# Reading an Interface: A Small Protein Against TsaE

The surface at issue is a mixed one. A pair of neighbouring strands offers exposed backbone and aromatic side chains, while nearby helices and loops add a cluster of acidic residues around a small greasy patch. It belongs to TsaE from Cytophagales, the tRNA threonylcarbamoyladenosine biosynthesis protein, which helps bacteria make a modified tRNA base. The binder covering it is a minibinder of 88 residues. Both the structures and the verdicts on binding here are computed from predicted models, not measured.

Target sequence: MVNSRNPVLTIDDVGLKDLEKAASKMLKAAGNQRVWLFLGDMGAGKTTFIKSMAAVLGIKDTVASPTYGIVNEYVDGDGESYYHFDFYRINDESEAEDIGAVEYFDSGKYCFIEWPQKVERLLPGQYVTVNIQAASPTTRRLEMRMYE

Starting design: MKKKKKKYIVELVSFYAKRKGDYRVVIRVREEGSHNILYAVIKNLSKEKAEEIIKELKKLLKKYKPEVIVENNKPYVKIGDLKFEIKV

The predicted pose of the binder on its target:
Amino acid sequence: MVNSRNPVLTIDDVGLKDLEKAASKMLKAAGNQRVWLFLGDMGAGKTTFIKSMAAVLGIKDTVASPTYGIVNEYVDGDGESYYHFDFYRINDESEAEDIGAVEYFDSGKYCFIEWPQKVERLLPGQYVTVNIQAASPTTRRLEMRMYE
Amino acid sequence: MKKKKKKYIVELVSFYAKRKGDYRVVIRVREEGSHNILYAVIKNLSKEKAEEIIKELKKLLKKYKPEVIVENNKPYVKIGDLKFEIKV
Repeated sequence: MVNSRNPVLTIDDVGLKDLEKAASKMLKAAGNQRVWLFLGDMGAGKTTFIKSMAAVLGIKDTVASPTYGIVNEYVDGDGESYYHFDFYRINDESEAEDIGAVEYFDSGKYCFIEWPQKVERLLPGQYVTVNIQAASPTTRRLEMRMYE
Repeated sequence: MKKKKKKYIVELVSFYAKRKGDYRVVIRVREEGSHNILYAVIKNLSKEKAEEIIKELKKLLKKYKPEVIVENNKPYVKIGDLKFEIKV
């Protein structure tokens, strides 16, 4: 089976007011996929886009990158858990493995992952990637890919 | 006026670390109202020992409220008389 290298979805000229619409399109396209990898340079808007995805999913609390540790948990109105990981600061993937990152990724719950290249060997066989590239100071190009 | 004492939520998880070949008990600690999860990890366990540890900690959590303390500039979760270093 050959994995596709072309994006499933490309959205150009995405400004801040467009993010929830873009997130909605991507969530619909992803179906039942739950592990999401966010790729882009620091400041590209990864956390901002995750906030928009969380809003579409019905998470009412403000989503932010973990300020201490590597993971935040959010719960929607139905009691379903969502996990936001930021692996920027880990020095070795064993730090993530020790706390059960693989168990989170295999849980069937949403996992929004920033800096996934820090834990490549721990990733499941199926995930979605969102590549976020600056097109201008105020707009982004978003590319979604699905890996199975 | 003194600040209200912080309340912590603890969740206990055990799993088999396939790549390492041992069982782990993870103590997930979160301050009430916070989304950030902190961890203390007990490694190098057999399945049976991990189950025993989970059972004992659940018993203590029924009796004692968990606390987070700092000793020698390191954070710990304290459950009754036991304490575990918070790593991540």

In the starting model, binder strand 3 runs beside the target strand holding Val71 and Glu73, and Ile37 and His35 of the binder share backbone hydrogen bonds with those two residues. Binder Phe15, Val26 and Val41 pack around target Ile99. Binder Arg24 and Lys43 form salt bridges with target Asp98, and binder Arg28 and Tyr39 hydrogen-bond to target Tyr104. Each mutant below is compared with the current lead, which at first is this starting design.

## 1. Arg19 to Ser

The first swap shortens a loop residue of the binder, Arg19 to Ser. Predicted binding is essentially unchanged, and the starting design remains the current lead. Arg19 packs on target Glu97, but it also lies near target Arg121, which carries the same positive charge. Ser19 replaces the packing with a hydrogen bond to Glu97. Losing an attraction and a repulsion together may roughly balance out.

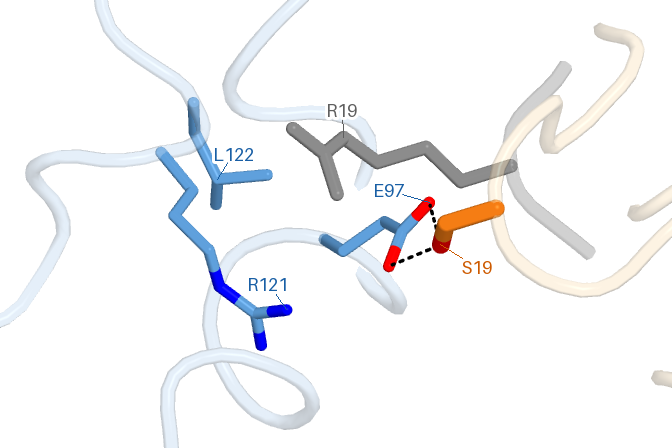
Binder Arg19 (gray) swapped to Ser (orange), with target Glu97, Arg121 and Leu122 in blue. In every panel, a dashed line is a polar contact in that particular model; the description keeps to bonds found in a majority of the models.

## 2. Arg30 to Gly

On binder strand 2, this mutant strips away a long charged side chain: Arg30 to Gly. It is expected to be a weaker binder, and the lead does not change. In the lead, Arg30 only grazes target Glu73. The mutant is not placed against the target with confidence, so it offers no new contacts to read. One plausible reason for the loss is that glycine removes a positive charge from the neighbourhood of an acidic residue.

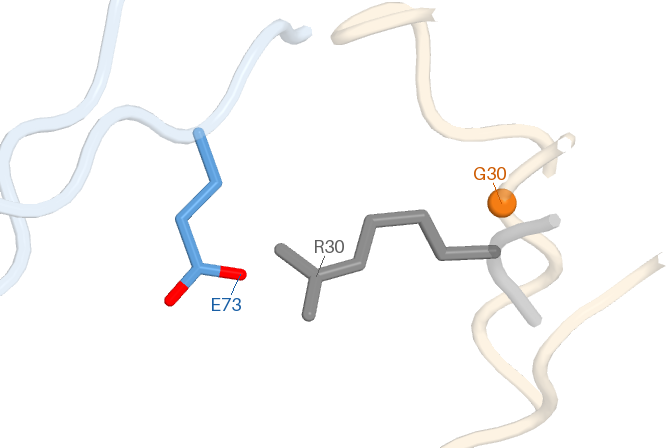
Binder Arg30 swapped to Gly, shown with target Glu73.

## 3. Tyr39 to Ile

Here an aromatic residue on binder strand 3 becomes aliphatic, Tyr39 to Ile. Computed binding holds level, so Tyr39 stays in the lead. Tyr39 packs on target Val71 and Ile99 and hydrogen-bonds to target Tyr104. Ile39 keeps only the packing on Ile99, and binder Asn36 loses a backbone hydrogen bond to target Asn72. That so much can go without a predicted penalty suggests that tyrosine's contacts here are worth little overall.

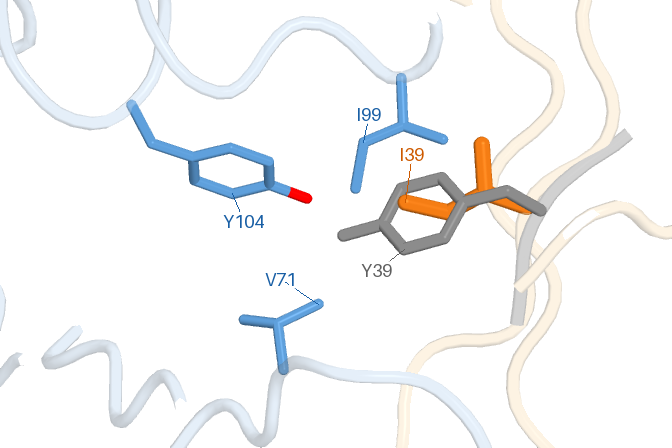
Binder Tyr39 swapped to Ile, shown with target Val71, Ile99 and Tyr104.

## 4. Arg30 to Glu with His35 to Phe

Two swaps arrive together: Arg30 to Glu on binder strand 2, and His35 to Phe in the loop leading into strand 3. The double mutant is predicted to diminish binding, and neither swap is kept. His35 is well engaged in the lead, packing on target Asp61, Asn72 and Tyr74, hydrogen-bonding to Asp61, and bonding to the backbone of Glu73. The mutant again lacks a confident placement. Glu30 would bring negative charge towards target Glu73, and Phe35 cannot hydrogen-bond through its side chain; the pair does not show which matters more.

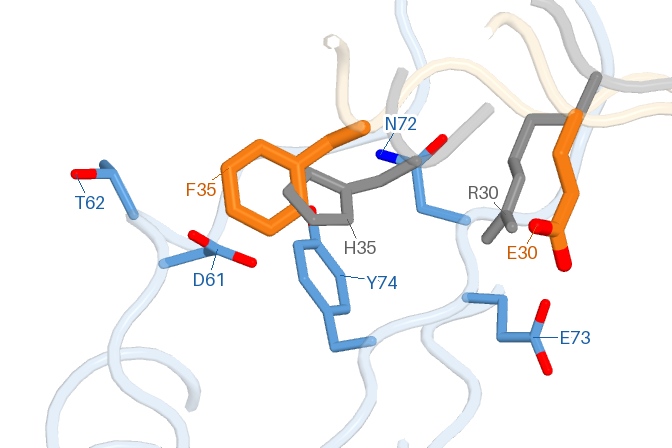
Binder His35 to Phe and Arg30 to Glu, laid onto the earlier design's pose, with target Asp61, Thr62, Asn72, Glu73 and Tyr74.

## 5. Pro75 to Tyr

Binder strand 5 sits at the margin of the interface, and there Pro75 is swapped to Tyr. This leaves predicted binding about where it was, and the lead stands. Pro75 has only a marginal contact with target Tyr68, and Tyr75 settles on nothing steadily. Binder Lys20 also loses its packing on target Glu97, and Asn36 its backbone bond to Asn72. A larger aromatic ring seems to find no partner at this edge.

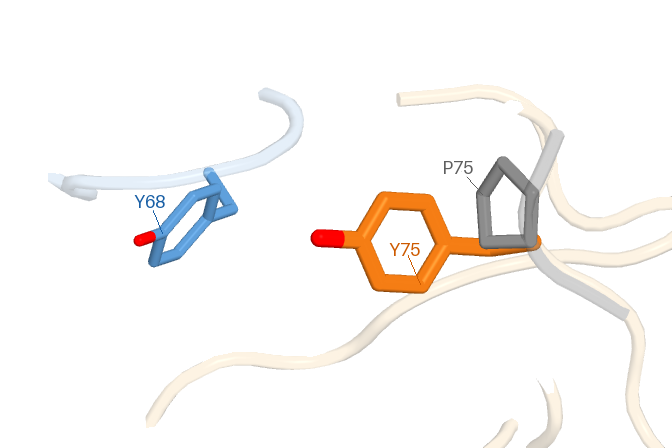
Binder Pro75 swapped to Tyr, shown with target Tyr68.

## 6. Lys20 to Glu

The next mutant reverses a charge in a binder loop, Lys20 to Glu. No clear change in binding is predicted, and Lys20 is retained. Lys20 packs on target Glu97, whereas Glu20 lies near both Glu97 and Asp98, negative beside negative. That should be unfavourable, so the flat result hints that this position carries little weight.

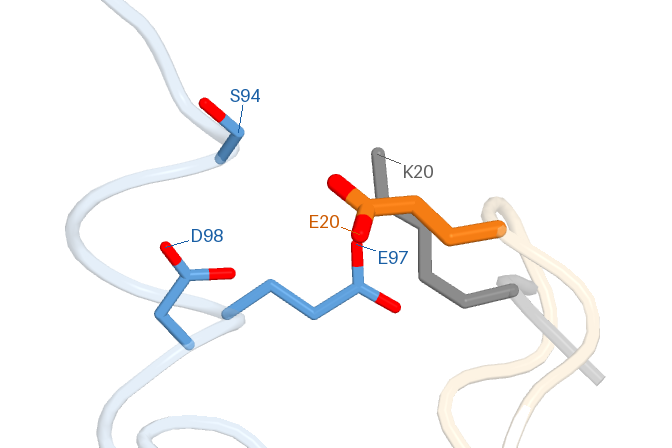
Binder Lys20 swapped to Glu, shown with target Ser94, Glu97 and Asp98.

## 7. Ile42 to Leu

This swap, Ile42 to Leu on binder strand 3, exchanges one greasy side chain for another of the same size. The mutant is expected to bind about as well as the lead, which is left as it was. Neither residue has a steady contact with the target. With shape only slightly altered and the interface untouched, a neutral result is unsurprising.

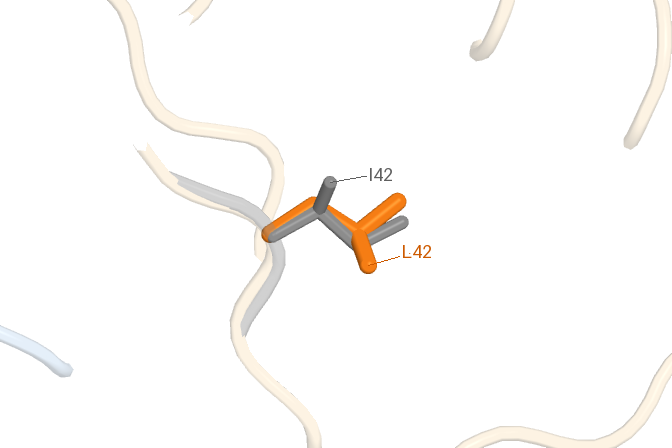
Binder Ile42 swapped to Leu, with no target residue close enough to be drawn.

## 8. Tyr39 to His

Position 39 on binder strand 3 returns, this time as Tyr39 to His. The mutant is predicted to boost binding by a large margin and becomes the current lead, so His39 is carried forward. His39 still packs on target Val71 and Ile99 and still hydrogen-bonds to Tyr104, but now packs on Tyr104 as well. Nearby, binder Ile37 gains packing on target Tyr83, while Lys20 lets go of Glu97. A smaller aromatic ring that stays polar may suit this mixed pocket, though contacts so similar to the old ones do not fully account for so large a gain.

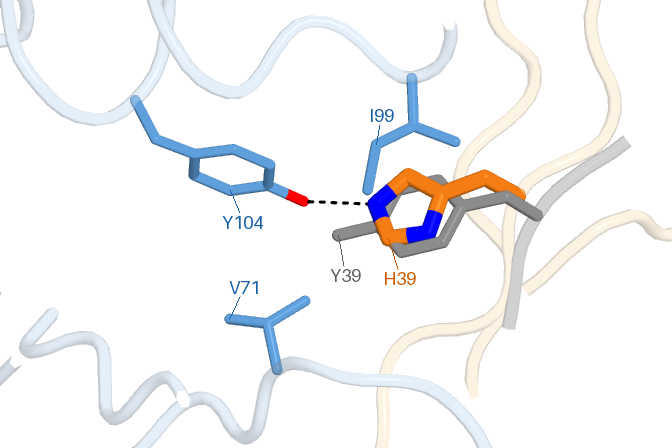
Binder Tyr39 swapped to His, shown with target Val71, Ile99 and Tyr104.

## 9. Lys20 to His

With His39 in place, the binder's loop is tested again by Lys20 to His. Computed binding stays flat, and the lead keeps Lys20. In this lead Lys20 has no steady contact, whereas His20 packs on target Glu97 and hydrogen-bonds to it. New contacts therefore bring no predicted benefit, in keeping with the earlier glutamate swap: this spot appears to be peripheral.

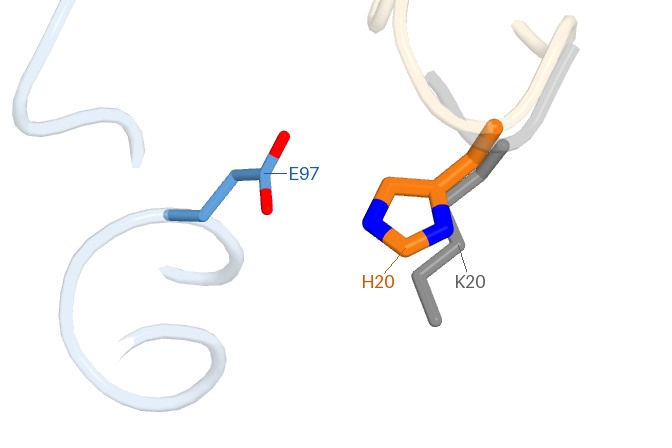
Binder Lys20 swapped to His, shown with target Glu97.

## 10. Arg28 to Lys with Lys43 to Ala

This mutant joins Arg28 to Lys on binder strand 2 with Lys43 to Ala in a loop. Together they make no clear difference to predicted binding, and neither is adopted. Lys28 still packs on target Tyr104 but loses arginine's hydrogen bond to it. Ala43 gives up the salt bridge with target Asp98, and binder Val41 no longer packs there. Asn36 gains packing on target Tyr68. Perhaps the positive charge kept at position 28 softens the change, but a pair cannot show whether one swap offsets the other.

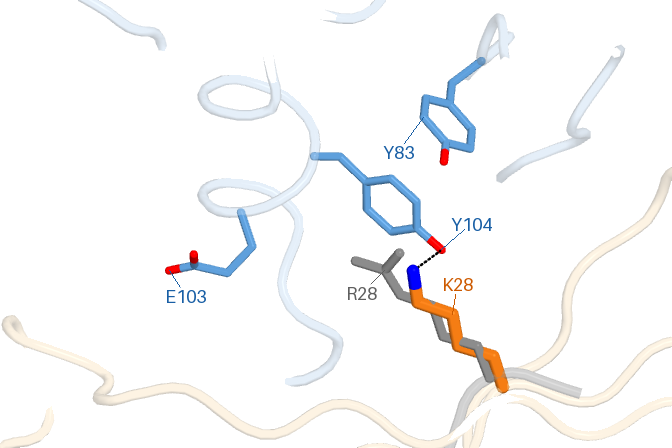
Binder Arg28 swapped to Lys, shown with target Tyr83, Glu103 and Tyr104.

## 11. Phe15 to Tyr with Ile37 to Ala

Two strand residues of the binder change at once, Phe15 to Tyr and Ile37 to Ala. Computed binding goes down sharply, and the lead is unaltered. Tyr15 still packs on target Gly100 and Glu103 and adds hydrogen bonds to the backbone of Glu97, Asp98 and Gly100. Ala37 keeps its backbone pairing with target Val71 but loses its packing on Glu73, Tyr83 and Tyr104. Binder Val41 also leaves Asp98 and Ile99. Lost greasy bulk at position 37 is a likely contributor, though this mutant cannot divide the blame.

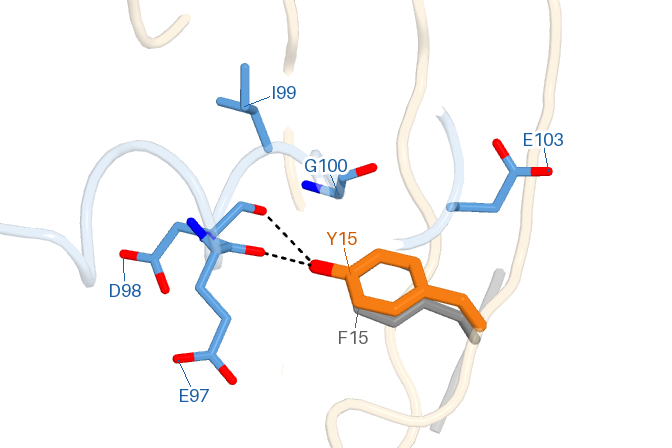
Binder Phe15 swapped to Tyr, shown with target Glu97, Asp98, Ile99, Gly100 and Glu103.

## 12. Arg19 to Tyr

Loop position 19 of the binder now trades charge for an aromatic ring, Arg19 to Tyr. Predicted binding barely moves, so Arg19 remains for now. In this lead Arg19 forms salt bridges with target Glu93 and Glu97 while sitting near Arg121. Tyr19 instead packs on Glu97, Arg121 and Leu122, and its backbone bonds to Glu97. Binder Val13, Ala17 and Lys18 gain contacts with the same helical region, while His39 and Val88 lose some. Broader packing may simply compensate for the lost charge pairs.

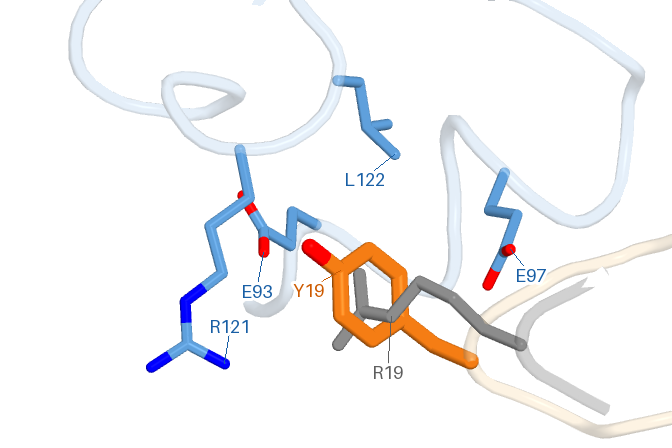
Binder Arg19 swapped to Tyr, shown with target Glu93, Glu97, Arg121 and Leu122.

## 13. Leu38 to Asn

On binder strand 3, a greasy side chain gives way to a polar one: Leu38 to Asn. The mutant is expected to be neither clearly stronger nor clearly weaker, and Leu38 stays. Leu38 packs on target Tyr68, and Asn38 touches nothing steadily. Arg19's salt bridge with Glu97 and His39's packing on Tyr104 also disappear. The Tyr68 contact therefore looks dispensable in the model.

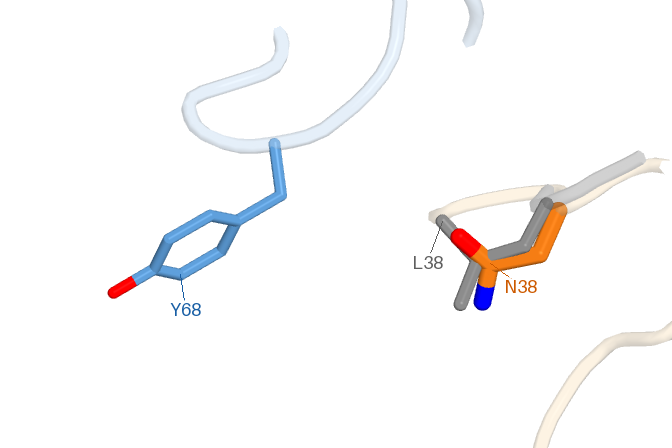
Binder Leu38 swapped to Asn, shown with target Tyr68.

## 14. Phe15 to Tyr

The strand 1 swap seen earlier in a pair is now made alone, Phe15 to Tyr. It is predicted to weaken binding, and the lead holds on to Phe15. Tyr15 gains hydrogen bonds to the backbone of target Glu97 and Asp98, yet loses packing on Glu103, and binder His39 no longer packs on Tyr104. The added hydroxyl may cost more in this greasy setting than its hydrogen bonds return. Phe15 to Tyr is thus harmful by itself in the predictions, and probably contributed to the earlier double mutant's decline.

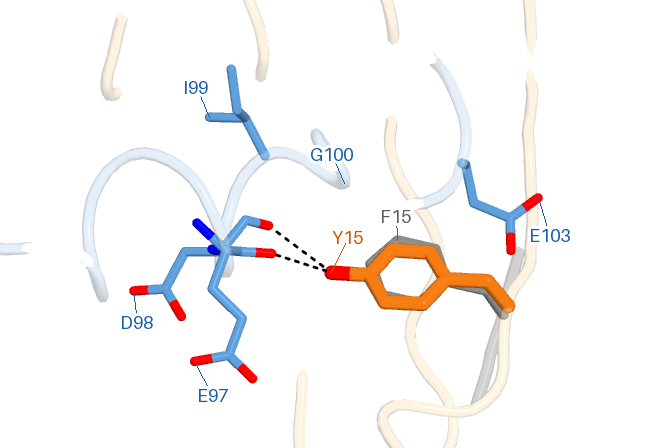
Binder Phe15 swapped to Tyr on its own, shown with target Glu97, Asp98, Ile99, Gly100 and Glu103.

## 15. Ile37 to His

Binder strand 3 is probed at its centre by Ile37 to His. This mutant is expected to be a weaker binder, and Ile37 is kept. His37 preserves the backbone pairing with target Val71 and adds hydrogen bonds to Glu73 and Tyr104, but its contact with Tyr83 is gone. Binder Leu38, His39 and Val88 each lose packing too. A polar ring seems a poorer match than isoleucine for a site lined by tyrosines.

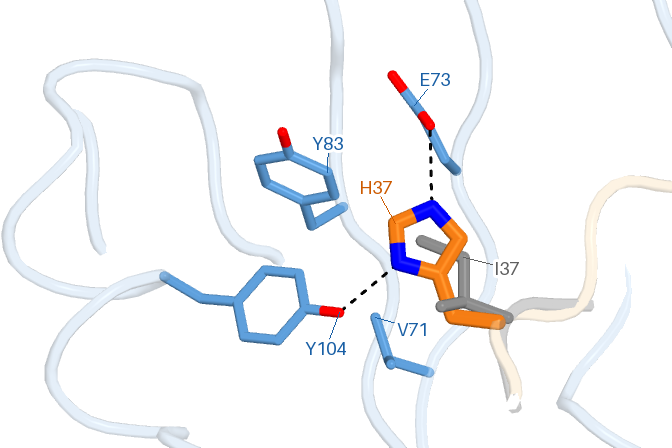
Binder Ile37 swapped to His, shown with target Val71, Glu73, Tyr83 and Tyr104.

## 16. His35 to Leu

A single swap now revisits the binder's loop before strand 3, His35 to Leu. Computed binding goes down, and His35 remains. Leu35 matches much of the original: it packs on target Asp61, Asn72 and Tyr74 and keeps the backbone pairing with Glu73. What vanishes is the side chain's own hydrogen bond to the backbone of Glu73. Since the packing survives, that lost polar contact is the likeliest explanation.

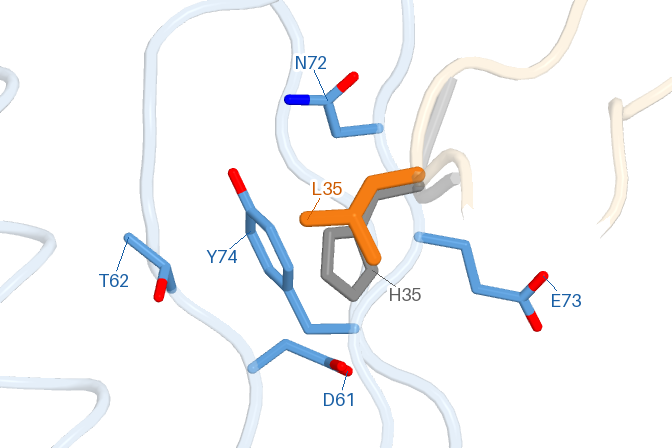
Binder His35 swapped to Leu, shown with target Asp61, Thr62, Asn72, Glu73 and Tyr74.

## 17. Arg19 to Tyr with Leu82 to Glu

Arg19 to Tyr comes back, joined by Leu82 to Glu on binder strand 6. Together they are predicted to strengthen binding, and both enter the current lead. Tyr19 again packs on target Glu97, Arg121 and Leu122, with its backbone bonded to Glu97, and binder Val13, Ala17 and Lys18 again add contacts. Position 82 has no steady target contact before or after. Since Tyr19 alone made no clear difference, the gain appears to need Glu82, but that swap is never tried by itself and the contacts do not explain its role.

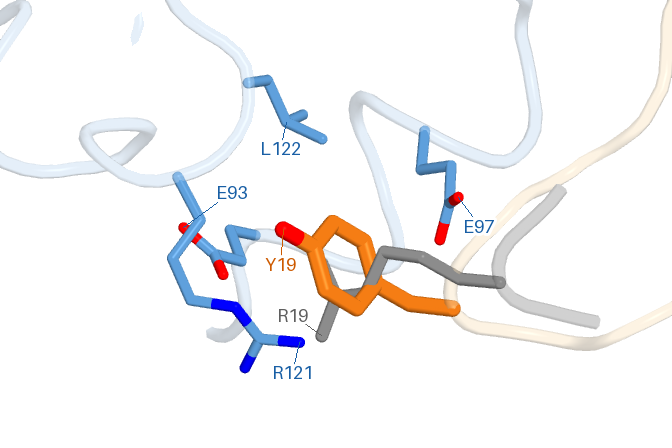
Binder Arg19 swapped to Tyr, shown with target Glu93, Glu97, Arg121 and Leu122.

## The final design

The last mutant is the overall best. It carries three swaps, Tyr39 to His, Arg19 to Tyr and Leu82 to Glu, and is predicted to bind far better than the starting design.

Final design: MKKKKKKYIVELVSFYAKYKGDYRVVIRVREEGSHNILHAVIKNLSKEKAEEIIKELKKLLKKYKPEVIVENNKPYVKIGDEKFEIKV

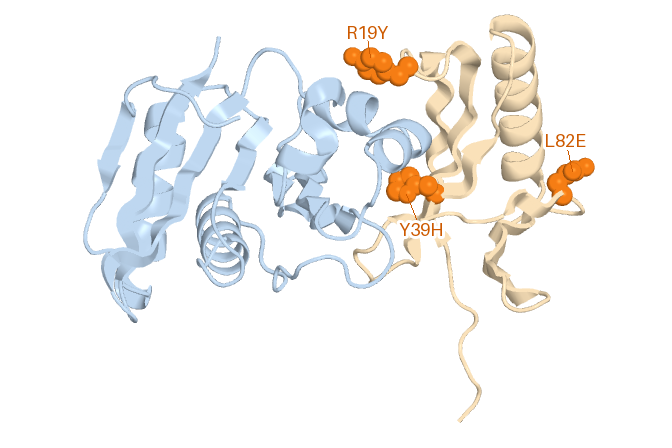
The whole final complex, with the target pale blue, the binder pale orange, and the side chains that differ from the start as orange spheres.

## What this target wants from a binder

The predictions favor a greasy core with polar contacts placed around it. At binder position 15, facing target Ile99, Gly100 and Glu103, phenylalanine is preferred, and tyrosine is costly despite its extra hydrogen bonds. Position 37, among target Glu73, Tyr83 and Tyr104, favors isoleucine over histidine; alanine is also suspect, though tried only alongside the harmful Tyr15.

Polar character matters at two nearby positions. Position 35 favors histidine, which reaches the backbone of target Glu73, and leucine's packing is no substitute. At position 39, histidine is much preferred to tyrosine or isoleucine beside target Tyr104. Position 30 favors arginine, which forms a salt bridge with Glu73 in the final model; glycine is predicted to hurt, and glutamate is best avoided, though it was tested only with Phe35.

Other positions are more forgiving. Positions 20 and 38 tolerate every swap tried, and position 19 accepts serine or tyrosine without clear change, with tyrosine helping only in company with Glu82. Positions 28 and 43 tolerate their joint change, which leaves their separate roles open. The broader lesson is that counting contacts is not enough: in these models, new hydrogen bonds at positions 15, 20 and 37 bring no gain, and what matters more is whether a side chain suits its surroundings.